The target is a DUF433 domain-containing protein from Planctomycetia, possibly one domain of it: MPTKTETQYHHLEPRPGSNYRQLFLKGRRIRAAVVDEAIHGPDPFTPEEFASEYQVPLEAVREALEYVAQNRPLIEQERDHEAARLRARGLGGPTQG

The starting binder is a nanobody: QVQLQESGGGLVQPGGSLRLSCTASESISNIYIMGWYRQISGKERELVARIESEESDGDYSDSVKGRFTITRDNTKNTVYLQMNSLKRGDTAVYYCNAFARSGGGFYRIWGQGTQVTVSS

Computed backbone of the complex, before any changes:
């Protein structure tokens, strides 16, 4: 595993009990990938709107965007795992049937 | 279009409890964040509580910590707000909010609001 830990992110933190290995906004239960999707999606927040609405420093939003850019494989893997779990939930369990 | 259906508001005495519910009007493949905001008369809408998909714990504003609990049923696209130890200062219109994927994009979706009045 490539070592990209021990970065100087002041506004991000891990959540050991979470289903996600990616970092979250410090003091909030919002993972970095959600910040990225909110800003780069088809109905985008500006970074300032996100920071205001979710009550975090603007620098936290900027760190989350940088983190996602530098950790794209992990972010995509966890997005795929989430999508698979949601499909299984919609069928009341495993899709094998 | 996805719409949020709120319920559970009403009149309650100080110290009482209410439980709000909010359900998406149609299936959403992924709801990343659901939560509650409120608008106290004469003030801007403010965050009350929020919960991300697959998290068991929510985020709370300082004014409601320890009194309000947000929970989420991902199988029903529903979020609940249990409000205990209600105070007159909790009187407000409470709005459900979702940040959700629908079709090919993410959308910010607001409910119509439900009135909570704490008065004797």
């Amino acid at each position: 595993m490539p070592t990209k830990t021990e970065t100087q992110y002041h506004h991000l933190e891990p959540r050991p009990g979470s289903n996600y290995r990616q970092l979250f906004l410090k003091g909030r239960r919002i993972r970095a990938a959600v910040v990225d999707e909110a800003i780069h999606g088809p109905d985008p927040f500006t970074p300032e709107e996100f920071a205001s609405e979710y009550q975090v420093p603007l620098e936290a939003v900027r760190e989350a965007l940088e983190y996602v850019a530098q950790n794209r494989p992990l972010i995509e893997q966890e997005r795929d795992h989430e999508a698979a779990r949601l499909r299984a939930r919609g069928l009341g369990g495993p899709t094998q049937g | 279009q996805v719409q949020l259906q709120e319920s559970g508001g009403g009149l309650v005495q100080p110290g009482g409890s209410l439980r709000l519910s909010c359900t998406a009007s149609e299936s959403i493949s992924n709801i990343y964040i659901m939560g509650w905001y409120r608008q106290i008369s004469g003030k801007e809408r403010e965050l009350v509580a929020r919960i991300e998909s697959e998290e068991s714990d929510g985020d709370y504003s300082d004014s409601v910590k320890g009194r309000f609990t947000i929970t989420r049923d991902n199988t029903k696209n529903t979020v609940y707000l249990q409000m205990n130890s209600l105070k007159r200062g909790d009187t407000a219109v409470y709005y459900c909010n979702a940040f959700a994927r629908s079709g090919g994009g993410f959308y910010r979706i607001w409910g119509q609001g439900t009135q909570v009045t704490v008065s004797s």

The target site spans helices bearing Val34, Glu37, Ala38, Glu53, Tyr54 and Glu82, and loops bearing Arg28, Arg29, Ile30, Arg31, Asp43 and Phe45. Numbering runs sequentially along each chain, not by an antibody scheme. All structures and binding effects here come from computation, not from the bench. Each variant is built on and compared with the working design, the best so far. At first this is the starting nanobody, which the prediction cannot place reliably on the target.

Q: Binder Asp59, in CDR2, has no dependable contacts yet. What does lengthening it with D59E do?

A: Predicted binding is about the same, and Asp59 stays. The placement remains uncertain, so an extra methylene with the same charge appears insufficient to settle it.

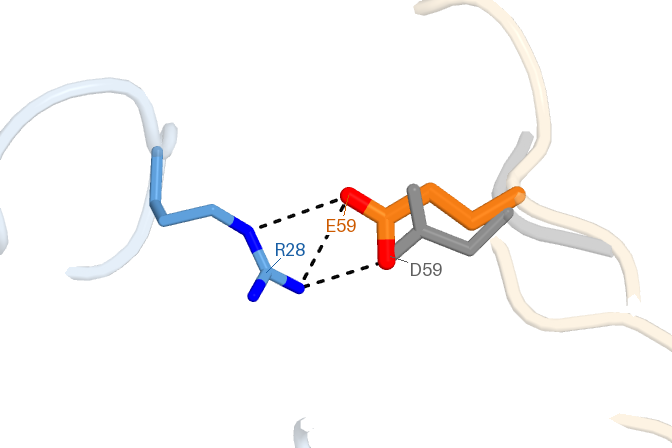
D59E near target Arg28, with the old binder laid onto the new pose, the old side chain gray, the new one orange and target residues blue. Dashes in these pictures mark polar contacts in a single prediction; the text counts only contacts that most of the models share.

Q: Binder Phe106, in CDR3, also has no known partner. What about the smaller, nonaromatic F106L?

A: Predicted affinity hardly moves, and the substitution is left out. There is still no trustworthy interface from which to read a reason.

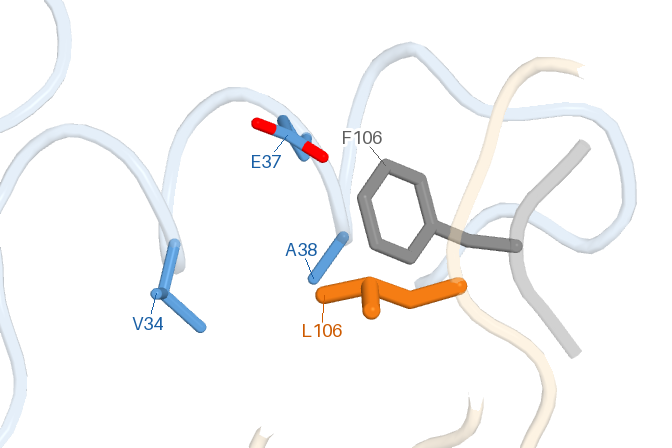
F106L with target Val34, Glu37 and Ala38.

Q: E52F trades an acid in CDR2, likewise without established contacts, for an aromatic ring. What follows?

A: Predicted binding is far stronger, and this becomes the working design. The nanobody now has a defined position, with its Phe52 against target Ile30 and Tyr54. The ring probably covers a hydrophobic patch where burying a carboxylate would be costly.

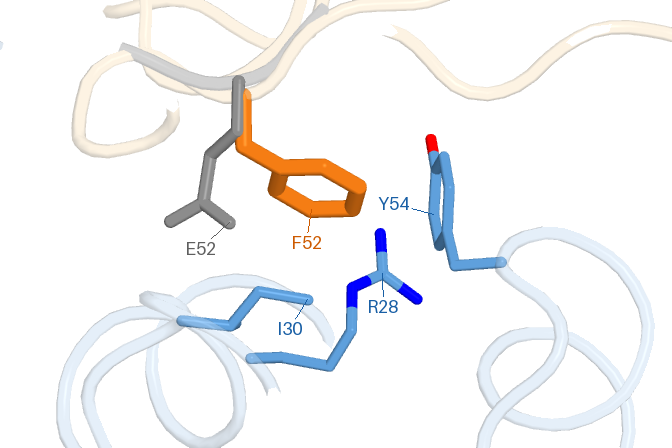
E52F with target Arg28, Ile30 and Tyr54, the old binder laid onto the new pose.

Q: Binder Ile31, in CDR1, makes no consistent contact with the target. What happens when I31V trims it by one carbon?

A: Predicted affinity falls sharply, so Ile31 stays. Valine finds no regular partner either, but the binder shifts and its Asn30 loses a hydrogen bond to target Glu82. Isoleucine may support the loop's shape, though direct contacts do not explain the loss.

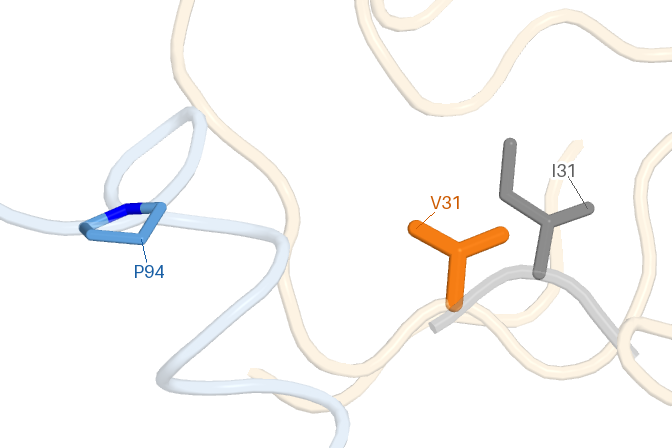
I31V with target Pro94.

Q: Binder Ser53, in CDR2, has no stable partner, while Phe106 now rests against target Glu37. How do S53D and F106L fare together?

A: Predicted binding is stronger, and both are carried forward. Binder Asp53 grazes target Arg29, and Leu106 keeps the Glu37 contact. The binder repositions: its Arg101 gains a salt bridge to target Glu37, while its Glu55 loses one to target Arg28. An acid may suit this arginine-rich loop, but neither substitution can be credited alone, since F106L was tested singly only before the binder had a defined position.

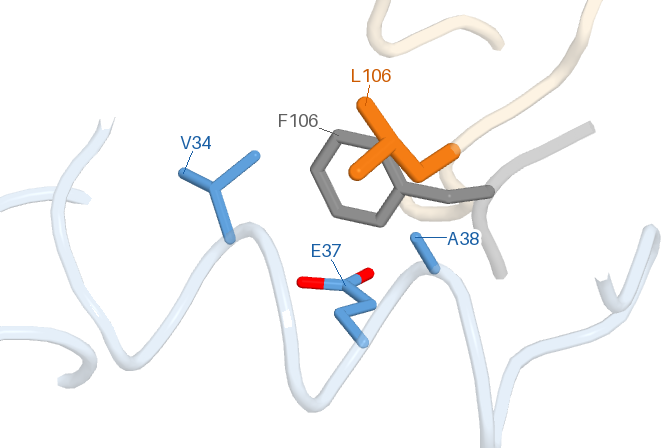
F106L with target Val34, Glu37 and Ala38.

Q: Binder Ser29, in CDR1, just reaches target Leu86, and Phe99, in CDR3, lies against target Val34, Ala38 and Phe45. What comes of S29L with F99L?

A: Predicted affinity rises, and both leucines join the working design. Binder Leu29 brushes target Leu86, Leu91 and Gly92. Leu99 now meets target Tyr54 in place of the ring's former partners, and Leu106 gains target Ala38. The nonpolar surfaces may fit together better, though the two contributions cannot be separated.

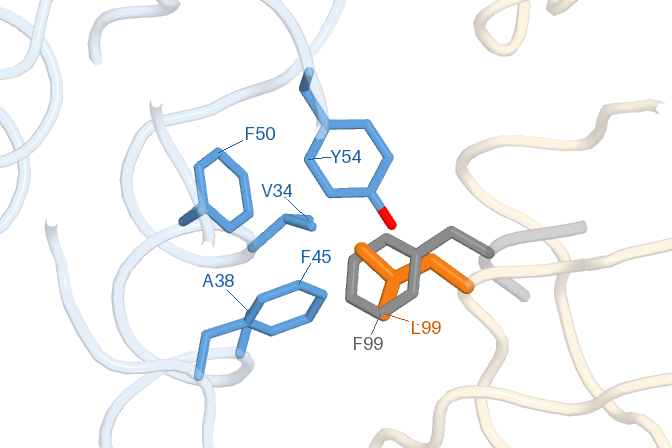
F99L with target Val34, Ala38, Phe45, Phe50 and Tyr54.

Q: Binder Asp59 forms a salt bridge with target Arg28, and Leu99 contacts target Tyr54. What if D59N removes one charge and L99K adds another?

A: Predicted binding is much weaker, and both are dropped. Binder Asn59 only skims target Arg28, while Lys99 pairs with target Glu53. The binder moves, and its Asn30, Tyr32 and Ile33 lose their respective contacts with target Leu86, Glu82 and Ile30. Lysine may pull a hydrophobic position toward a charged partner at the expense of CDR1, although the lost Arg28 bridge could also contribute.

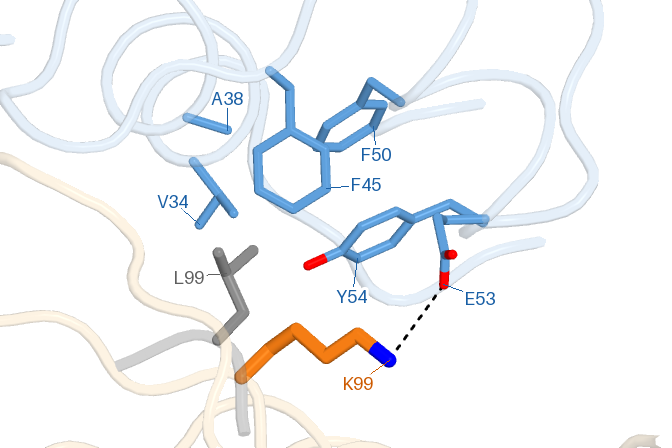
L99K with target Ala38, Phe45, Glu53 and Tyr54.

Q: In CDR3, Leu99 sits against target Tyr54, and Tyr107 against target Pro42 and Asp43. What is the effect of L99Y with Y107N?

A: Predicted affinity drops steeply, and neither is kept. The binder can no longer be placed with confidence. Tyrosine's hydroxyl may fit poorly at 99, or asparagine may offer too little surface to the target's proline loop; this pair cannot tell us which.

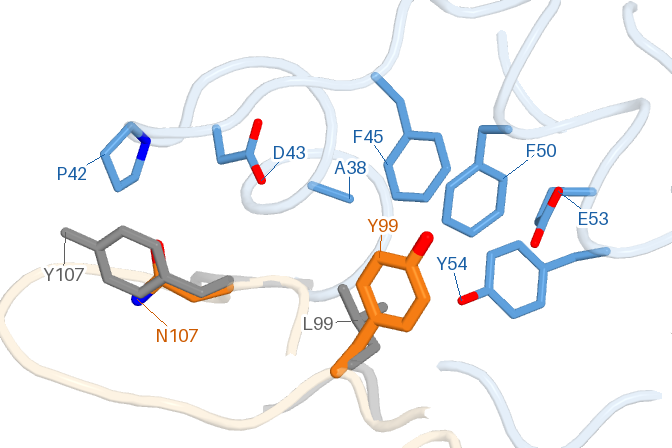
L99Y and Y107N with target Pro42, Asp43, Phe45 and Tyr54.

Q: D59Y replaces the CDR2 acid that pairs with target Arg28, this time as a lone substitution. What results?

A: Predicted binding is essentially unchanged, so Asp59 remains. Tyr59 touches target Arg28 only lightly, binder Glu54 loses packing with target Arg29, and binder Leu106 leaves target Ala38. The salt bridge seems dispensable, which points toward L99K as the likelier cause of the earlier loss with D59N.

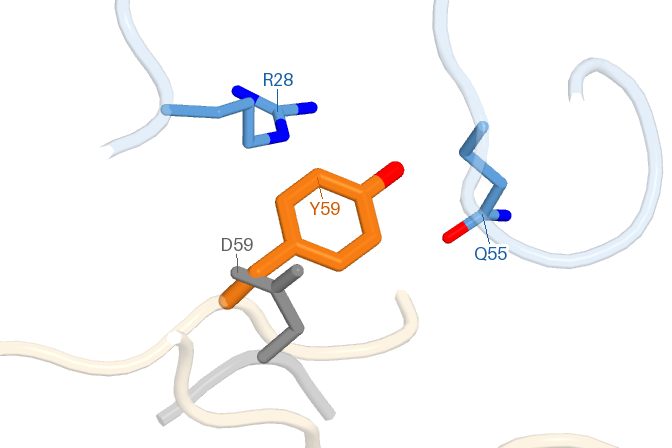
D59Y with target Arg28 and Gln55.

Q: In CDR3, Gly103 has no regular target contact, while Leu106 lies over target Glu37 and Ala38. What do G103S and L106I do?

A: Predicted affinity holds level, and the pair is set aside. Ser103 finds no lasting partner, and Ile106 contacts target Val34 and Glu37. Binder Glu54 loses packing with target Arg29, and Glu55 loses its hydrogen bond to that residue's backbone. Either branched hydrophobic side chain appears able to cover this helix face.

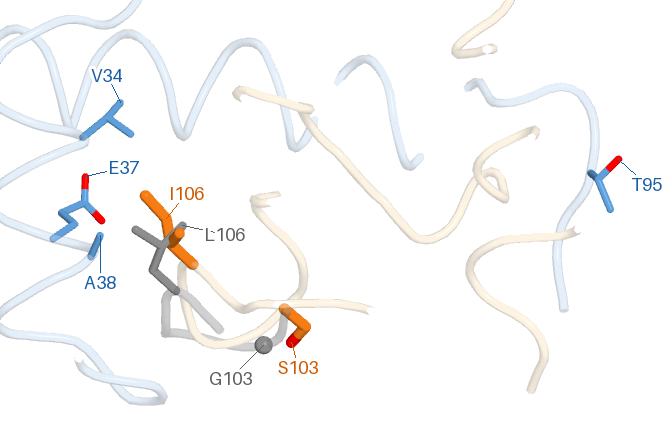
L106I and G103S with target Val34, Glu37, Ala38 and Thr95.

Q: Binder Asp53 lightly touches target Arg29. Binder Arg108, in CDR3, lies against target Asp43 and Phase45's loop, packing with Asp43 and Phe45, forming a salt bridge and a backbone hydrogen bond with Asp43, and hydrogen bonding to the Pro44 backbone. How do D53Y and R108W fare?

A: Predicted binding is far weaker, and both are discarded. No reliable placement survives. Tryptophan cannot reproduce the charge pairing with target Asp43, making it a plausible cause, but the added bulk and lost acid at binder position 53 may matter too.

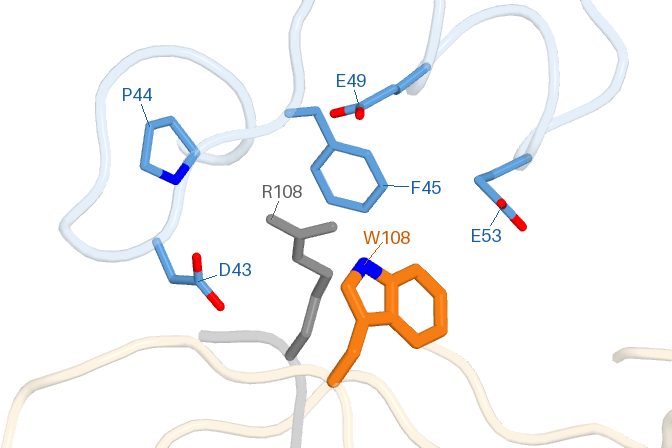
R108W with target Asp43, Pro44 and Phe45.

Q: Binder Asn30, in CDR1, hydrogen bonds to target Glu82 and rests against target Leu86. What does the nonpolar N30I do?

A: There is no clear change in predicted affinity, and Asn30 stays. The isoleucine lies against both target residues without the hydrogen bond, and binder Glu54 loses packing with target Arg29. Nonpolar contact may roughly repay the lost polar one.

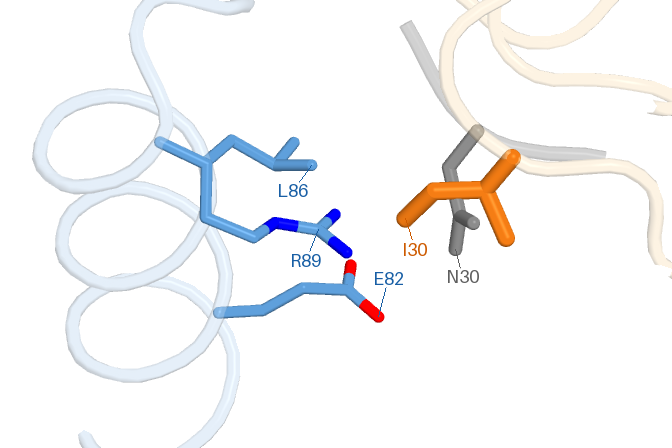
N30I with target Glu82, Leu86 and Arg89.

Q: Binder Tyr32, also in CDR1, contacts target Val34 and hydrogen bonds to target Glu82. What happens with Y32Q?

A: Predicted affinity falls, so the tyrosine is retained. Gln32 hydrogen bonds to target Arg31 instead. Among other adjustments, binder Phe52 trades target Arg28 for Arg29, Asn30 leaves target Leu86, and Arg101 approaches the like-charged target Arg31. Tyrosine probably suits this spot because it offers both a nonpolar ring and a hydroxyl that reaches the acid.

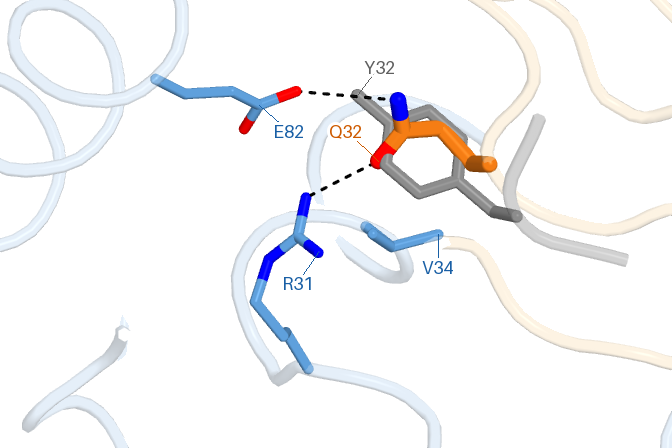
Y32Q with target Arg31, Val34 and Glu82.

Q: Binder Arg108 engages target Asp43, Pro44 and Phe45. What does R108K do by itself?

A: Predicted binding is much as before, and arginine stays. Lysine reproduces the salt bridge, hydrogen bonds and packing, although binder Glu54 loses packing with target Arg29. A long, positive side chain seems to matter here more than arginine's particular head group.

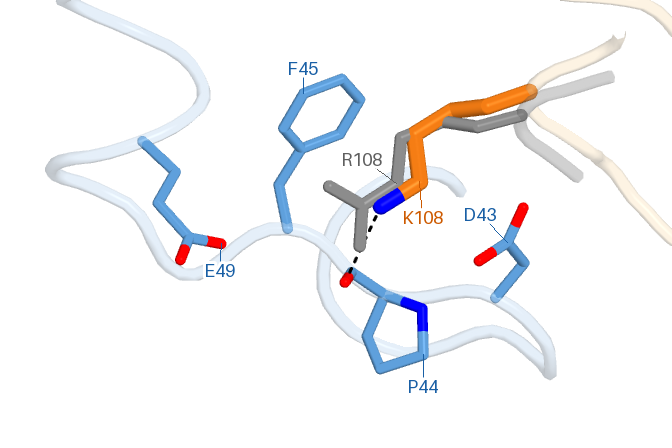
R108K with target Asp43, Pro44, Phe45 and Glu49.

Q: Binder Asn30 still meets target Glu82 and Leu86. What if N30R puts a positive charge there?

A: Predicted affinity rises, and Arg30 enters the working design. It forms a salt bridge with target Glu82 and a hydrogen bond with target Tyr20, while binder Glu55 gains packing with target Arg28. These gains apparently outweigh the repulsion from nearby target Arg31 and Arg85.

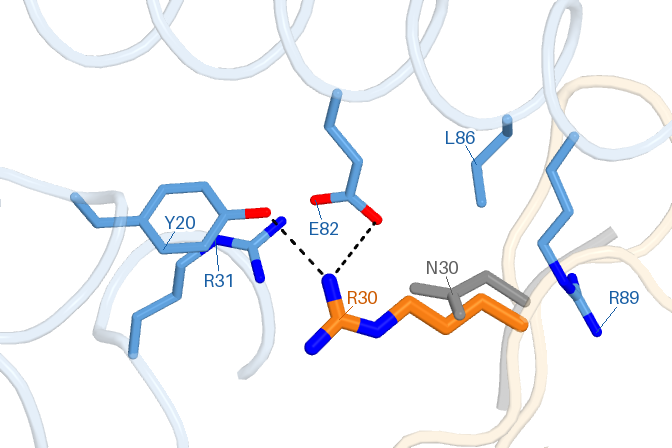
N30R with target Tyr20, Arg31, Glu82 and Leu86.

Q: Binder Arg30 engages target Tyr20 and Glu82, and Tyr32 engages target Val34 and Glu82. What if R30L and Y32K move the positive charge along CDR1?

A: Predicted binding is weaker, and neither is adopted. Leu30 has no persistent contact. Lys32 touches target Val34 and pairs with Glu82, but sits near target Arg31. Binder Leu29 gains packing with target Leu91 and Asp53 a bridge to target Arg31, while Glu55 loses target Arg28 and Leu99 loses target Tyr54. A bridge to Glu82 seems insufficient by itself, though either substitution could be responsible.

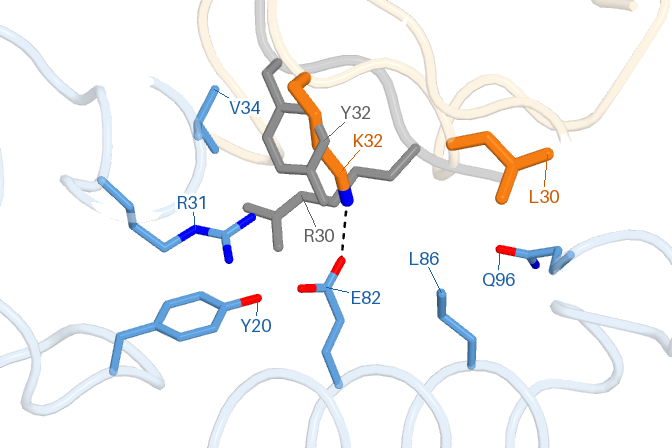
R30L and Y32K with target Tyr20, Arg31, Val34 and Glu82.

The best design overall carries S29L, N30R, E52F, S53D, F99L and F106L. Its modelled interface is confident, and its predicted binding is far stronger than the starting nanobody's: QVQLQESGGGLVQPGGSLRLSCTASESILRIYIMGWYRQISGKERELVARIFDEESDGDYSDSVKGRFTITRDNTKNTVYLQMNSLKRGDTAVYYCNALARSGGGLYRIWGQGTQVTVSS

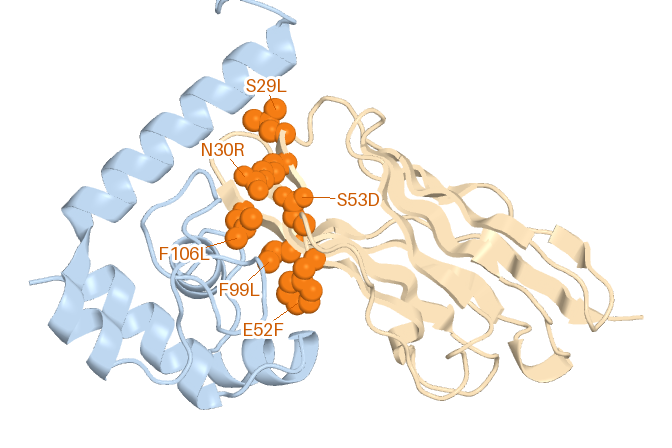
The final complex, with the target pale blue, the binder pale orange and side chains that differ from the start as orange spheres.

The predictions favor a hydrophobic center over target Ile30 and Tyr54, supplied by binder Phe52, Ile33 and Leu99, with leucine or isoleucine at binder position 106 against the neighboring helix. Around it they favor complementary charges: binder Arg30 at target Glu82, Arg101 at target Glu37, Arg50 at target Glu53, and arginine or lysine at 108 for target Asp43. Binder Glu55 and Asp59 face target Arg28, though the charge at 59 appears optional. Binder Tyr32 links target Val34 and Glu82, and Tyr107 covers target Pro42. Several of these, including Ile33, Arg50, Glu55 and Arg101, were never varied.

The predictions argue against an acid at binder position 52, shortening Ile31 or giving up Tyr32. Less certainly, because these came in pairs, they discourage lysine or tyrosine at 99, asparagine at 107, tyrosine at 53 and tryptophan at 108. A new salt bridge appears worthwhile only when the surrounding packing survives.